Client: What surface of the target does this nanobody cover?

Consultant: Mostly strands, with some adjoining loops, on a DUF1934 domain-containing protein from Floricoccus. The surface mixes hydrophobic and charged side chains. All structures and outcomes here are computed, not measured.

Client: The target sequence is MKIKIKNIVLADGEEEVIEQIHDGQVVEKNGWIYLTYVDEEGFKNVIKLNDESLMLTRFAEQNTKMNFILGQAEATIMTPVGVQFLTTDTSRFEKNGNHVKIDYSLNQNNFKFADYKLEIGFDL

The starting nanobody is QVQLQESGGGLVQAGGSLRLSCAASGSIIRLSDPTWYRQAPGKQREWVATMLFNGVAAYASSVEGRFTLSRDNAKNTVYLQMNSLKPEDTAVYYCNLGGILRDYWGQGTQVTVSS

Numbering runs sequentially along each chain, without an antibody scheme, and each variant builds on the working design, the best so far. What does Asp103 to Gln in CDR3 do?

Consultant: It is predicted to be damaging. Asp103 forms a salt bridge with the target's Arg58, which neutral glutamine cannot do, and the variant has no reliable pose. The charge probably matters.

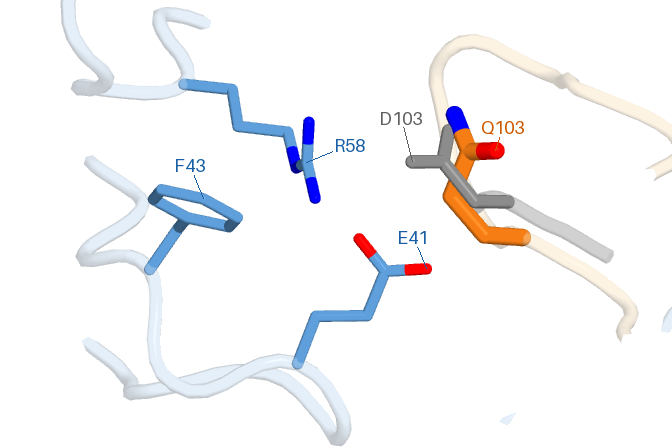
Asp103 to Gln near the target's Glu41, Phe43 and Arg58, with the old side chain gray, the new one orange and target residues blue. Throughout, dashed lines are the polar contacts of just the one model drawn; the text counts only contacts that most of the models share.

Client: And Ser27 to Arg in CDR1 with Phe53 to Ala in CDR2?

Consultant: Predicted affinity falls sharply. Ser27 hydrogen-bonds to the target's Glu14, while Phe53 lies against its Ile77, Gln84, Leu86, Leu106 and Phe113. Alanine would leave that patch largely uncovered, but the new pose is uncertain and either mutation could be responsible.

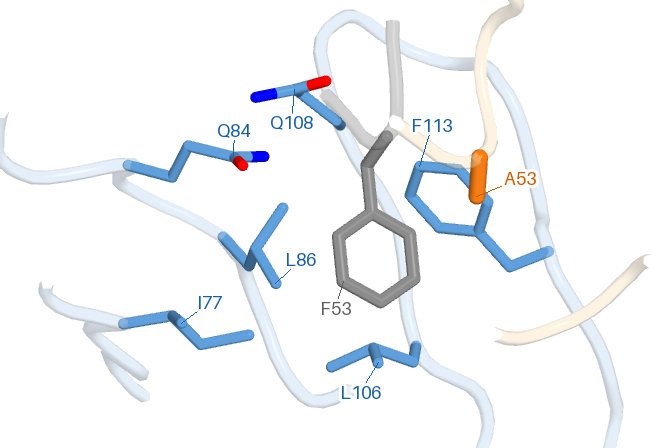
Phe53 to Ala beside the target's Ile77, Gln84, Leu86 and Phe113.

Client: What about Arg30 to Tyr in CDR1?

Consultant: That is expected to hurt. Arg30 pairs with the target's Asp12 and hydrogen-bonds to its Phe113 backbone. Without a dependable model of the variant, lost charge and an awkward ring are hard to tell apart.

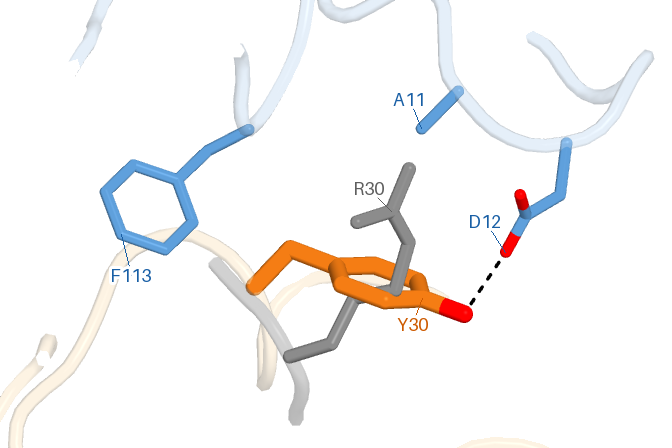
Arg30 to Tyr near the target's Ala11, Asp12 and Phe113.

Client: Leu52 to Phe in CDR2, plus Ile100 to Val in CDR3?

Consultant: The pair is computed to be strongly unfavorable. Leu52 rests on the target's Thr79 and Gln84, and Ile100 on its Met66. Enlarging one and trimming the other may spoil the fit, though no clear binding mode emerges.

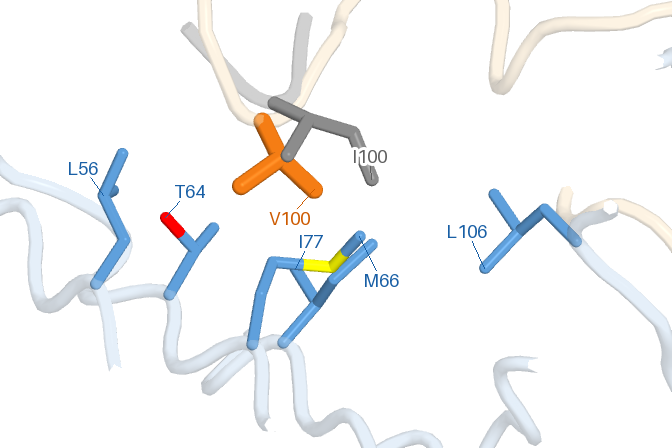
Ile100 to Val among the target's Leu56, Thr64, Met66 and Ile77.

Client: How do Gly26 to Asp and Ile28 to Ala fare in CDR1?

Consultant: This variant is predicted to bind much more weakly. Both original residues only graze the target's Glu16, and the new placement is unresolved, so contacts explain little. Added negative charge or an altered loop shape might contribute.

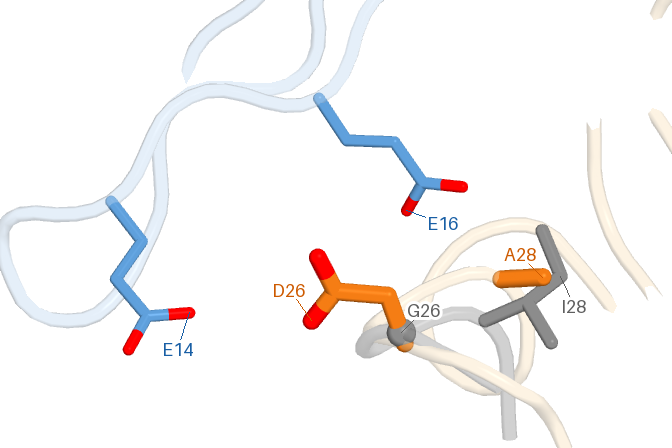
Gly26 to Asp and Ile28 to Ala near the target's Glu14 and Glu16.

Client: Ala58 to Pro in CDR2, with Ile100 to Arg?

Consultant: Together they are predicted to be very damaging. Ala58 contacts the target's Val81, and Ile100 its Met66. Proline could distort the backbone and arginine brings charge to a hydrophobic contact, but no trustworthy pose tests either idea.

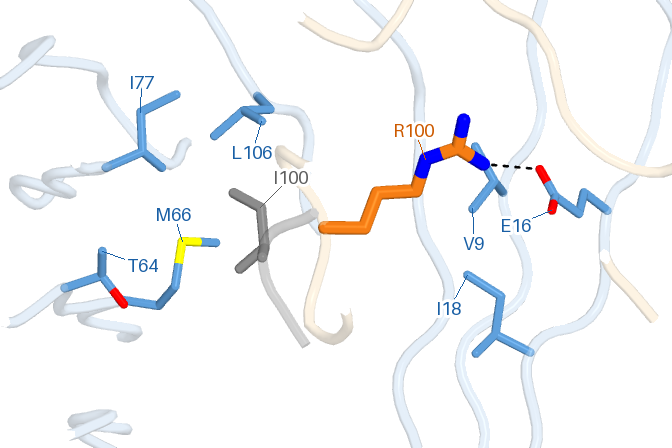
Ile100 to Arg with the target's Ile18, Thr64, Met66 and Ile77.

Client: Ala58 to Tyr, with Gly99 to Phe in CDR3?

Consultant: Predicted affinity rises, and both enter the working design. Tyr58 keeps the contact with the target's Val81. Gly99 hardly reaches the target's Arg58 and Thr64, whereas Phe99 settles on its Ile18, plausibly burying more hydrophobic surface.

The binder's Leu101 and Arg102 gain hydrogen bonds to the target's Gln20 and Glu19 backbone, respectively, while its Asp33, Tyr37 and Arg45 lose polar contacts. Neither mutation can take sole credit.

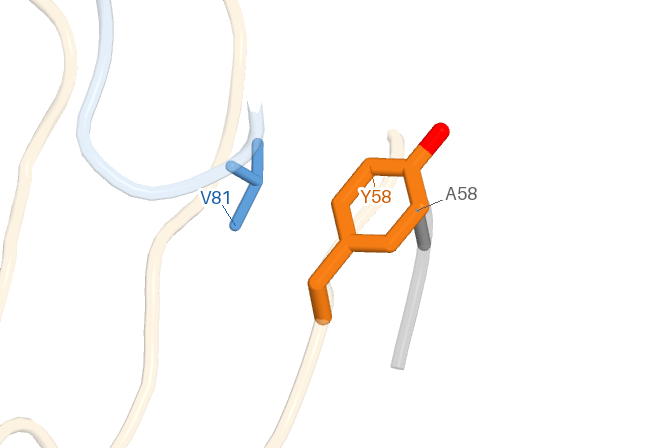
Ala58 to Tyr beside the target's Val81.

Client: What happens with Thr50 to Tyr in CDR2?

Consultant: It is computed to be unfavorable. Thr50 skims the target's Pro80 and Val81, and tyrosine presses against both and Thr79. However, the binder's Leu52 loses its hold on Thr79 and Val81, so the ring may displace a useful neighbor.

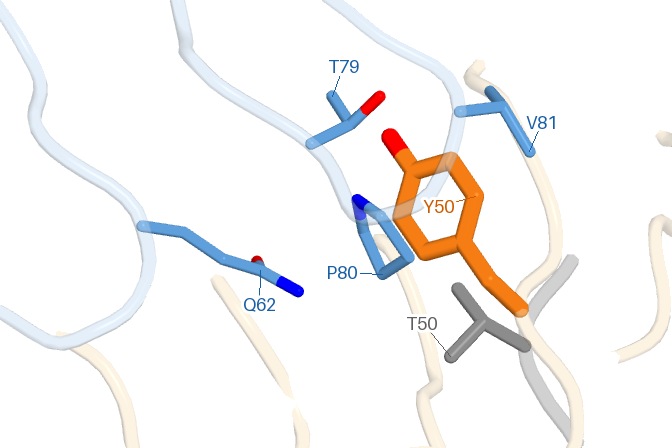
Thr50 to Tyr by the target's Thr79, Pro80 and Val81.

Client: Arg30 to Met together with Leu101 to Lys in CDR3?

Consultant: They are expected to hurt badly. Methionine cannot keep Arg30's salt bridge to the target's Asp12, and lysine adds charge where Leu101 lies on the target's Asn7 and Leu56. The variant cannot be placed reliably, leaving the cause open.

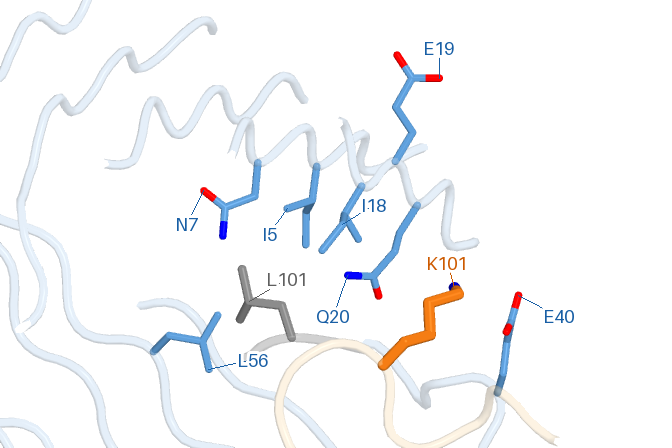
Leu101 to Lys, overlaid on the earlier design's pose, near the target's Asn7, Gln20 and Leu56.

Client: And Phe53 to Ile?

Consultant: That is predicted to be advantageous and is carried forward. In the working design, Phe53 contacts the target's Leu86 and Phe113. Isoleucine keeps Phe113 and hydrogen-bonds through its backbone to the target's Gln84, as the binder's Asp33 regains its own bond to Gln84. A smaller hydrophobic side chain may let the loop seat better.

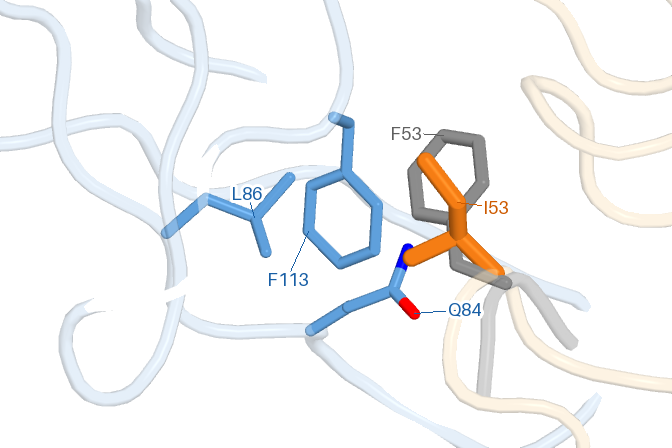
Phe53 to Ile with the target's Gln84, Leu86 and Phe113.

Client: Gly98 to Leu and Leu101 to Thr, both in CDR3?

Consultant: The variant is predicted to bind more tightly, so both stay. Gly98 has no lasting contact, while leucine brushes the target's Arg58, Ile77, Met78 and Thr79. Position 101 leaves the target's Asn7, Gln20 and Leu56 for Arg58 and Thr64, with a backbone hydrogen bond to Arg58. The binder's Phe99 also reaches the target's Tyr116, suggesting a better seated loop, though the mutations' shares are unknown.

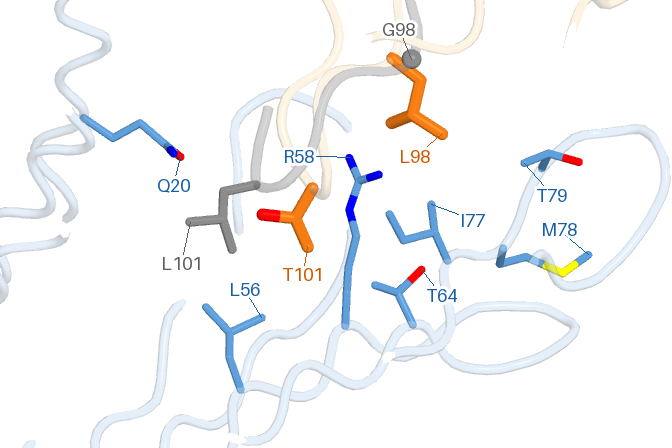
Leu101 to Thr and Gly98 to Leu near the target's Arg58, Thr64, Ile77 and Thr79.

Client: Ile53 to Met with Tyr58 to Phe?

Consultant: These are predicted to be tolerated, with no gain, and are not kept. Met53 retains the target's Phe113 and the bond to its Gln84, and Phe58 still covers its Val81. The tyrosine hydroxyl appears dispensable.

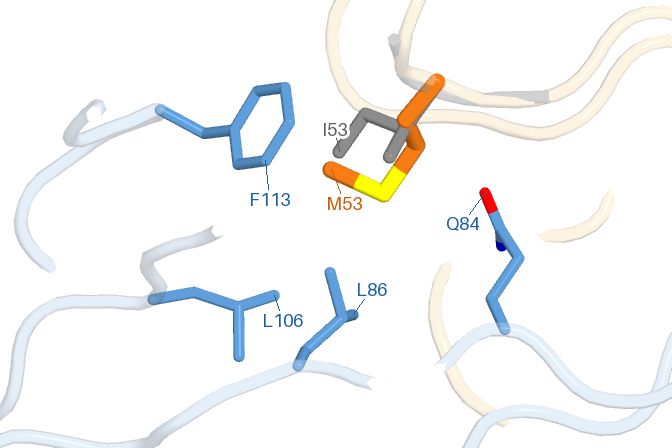
Ile53 to Met beside the target's Gln84, Leu86 and Phe113.

Client: What about Ser27 to Asp?

Consultant: Predicted affinity is about level, so serine remains. A hydrogen bond to the target's Glu14 gives way to one from the binder's backbone to Glu16, apparently an even trade.

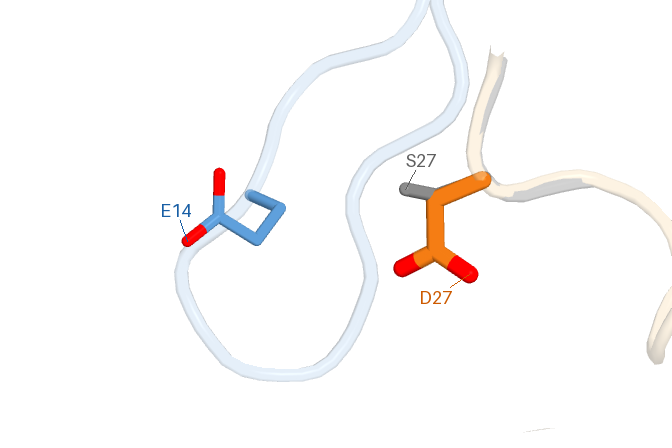
Ser27 to Asp near the target's Glu14.

Client: Arg30 to Glu with Ile53 to Val?

Consultant: Predicted affinity drops steeply. Glu30 puts negative charge beside the target's Asp12, replacing a salt bridge. Val53 preserves the Gln84 hydrogen bond and Phe113 contact on the target, so repulsion is the likelier cause, although it is not isolated.

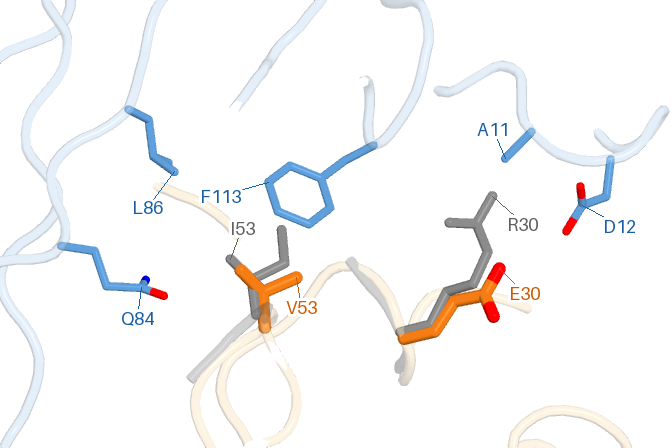
Ile53 to Val and Arg30 to Glu with the target's Asp12, Gln84 and Phe113.

Client: Gly26 to Pro alongside Leu52 to Phe?

Consultant: The combination is computed to be unfavorable. Pro26 makes fuller contact than glycine, reaching the target's Glu16 and Ile18, but the binder's Ile28 loses Glu16. Phe52 meets the same target residues as leucine: Thr79, Val81 and Gln84. These contacts offer no clear explanation.

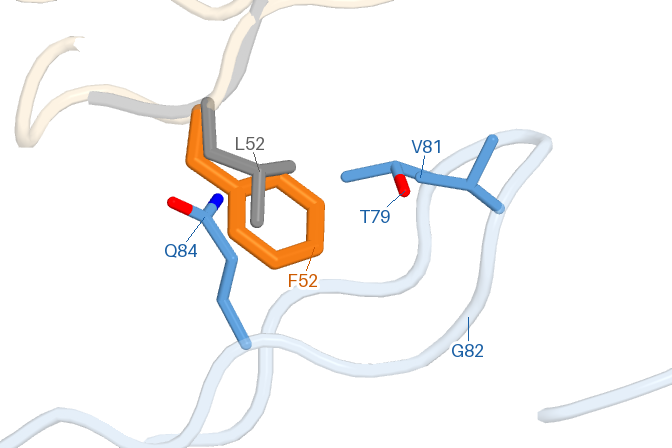
Leu52 to Phe by the target's Thr79, Val81 and Gln84.

Client: Ser27 to Gly with Thr101 to Arg?

Consultant: This variant is predicted to bind more weakly. Gly27 gives up the bond to the target's Glu14. Arg101 keeps the backbone bond to the target's Arg58 and adds contacts with its Asn7, Leu56 and Met66, yet the binder's Ile28, Asp33 and Phe99 each lose a contact. The long side chain may unsettle the fit, but glycine could also contribute.

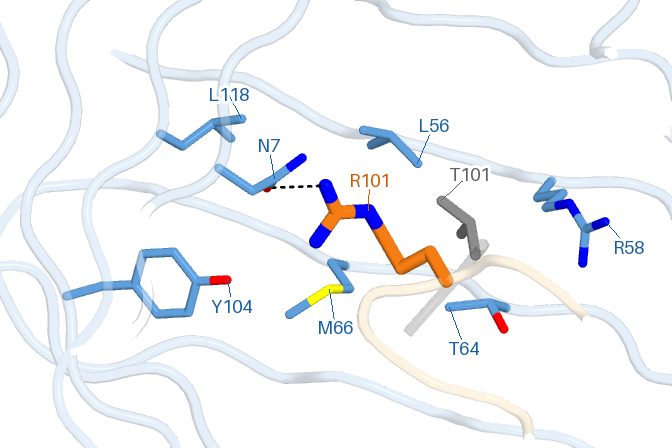
Thr101 to Arg among the target's Asn7, Leu56, Arg58 and Met66.

Client: And Arg30 to Gly?

Consultant: It is predicted to be tolerated, without improvement, so arginine stays. Glycine loses the bonds to the target's Asp12 and Phe113 and makes no stable replacement. Those bonds therefore seem optional, and tyrosine's earlier penalty more likely reflects poor fit.

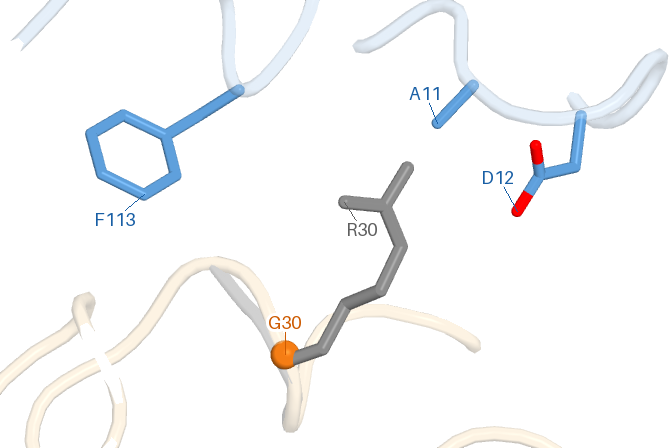
Arg30 to Gly near the target's Ala11, Asp12 and Phe113.

Client: Which design is best overall?

Consultant: The one carrying Ile53, Tyr58, Leu98, Phe99 and Thr101. It is predicted to bind far more tightly than the start, with a confidently modelled interface. Its sequence is QVQLQESGGGLVQAGGSLRLSCAASGSIIRLSDPTWYRQAPGKQREWVATMLINGVAYYASSVEGRFTLSRDNAKNTVYLQMNSLKPEDTAVYYCNLLFITRDYWGQGTQVTVSS

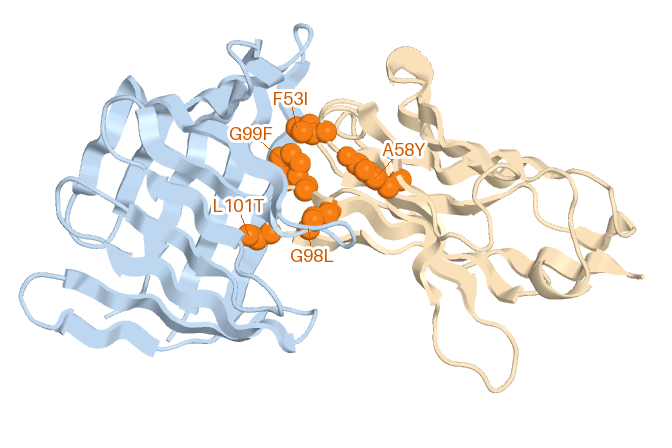
The whole final complex, with the target pale blue, the binder pale orange and side chains that differ from the start as orange spheres.

Client: So what does this target want from a binder?

Consultant: The predictions favor well-fitted hydrophobic contacts with a few polar anchors. In CDR2, that means a medium hydrophobic residue at 53 against the target's Phe113, its backbone bonded to Gln84, and an aromatic at 58 over the target's Val81. In CDR3, they favor Phe99 on the target's Val9, Ile18 and Tyr116, Ile100 on its Met66, and Leu98 with compact Thr101 near its Arg58. Several of these preferences rest on paired mutations.

Keep the binder's Asp103 for its salt bridge to that arginine, while positions 27 and 30 allow some freedom. Avoid tyrosine at 30 or 50 and, more tentatively, negative charge facing the target's Asp12, phenylalanine at 52, and long positive side chains at 100 or 101. Extra contacts appear to help only when neighboring residues still fit.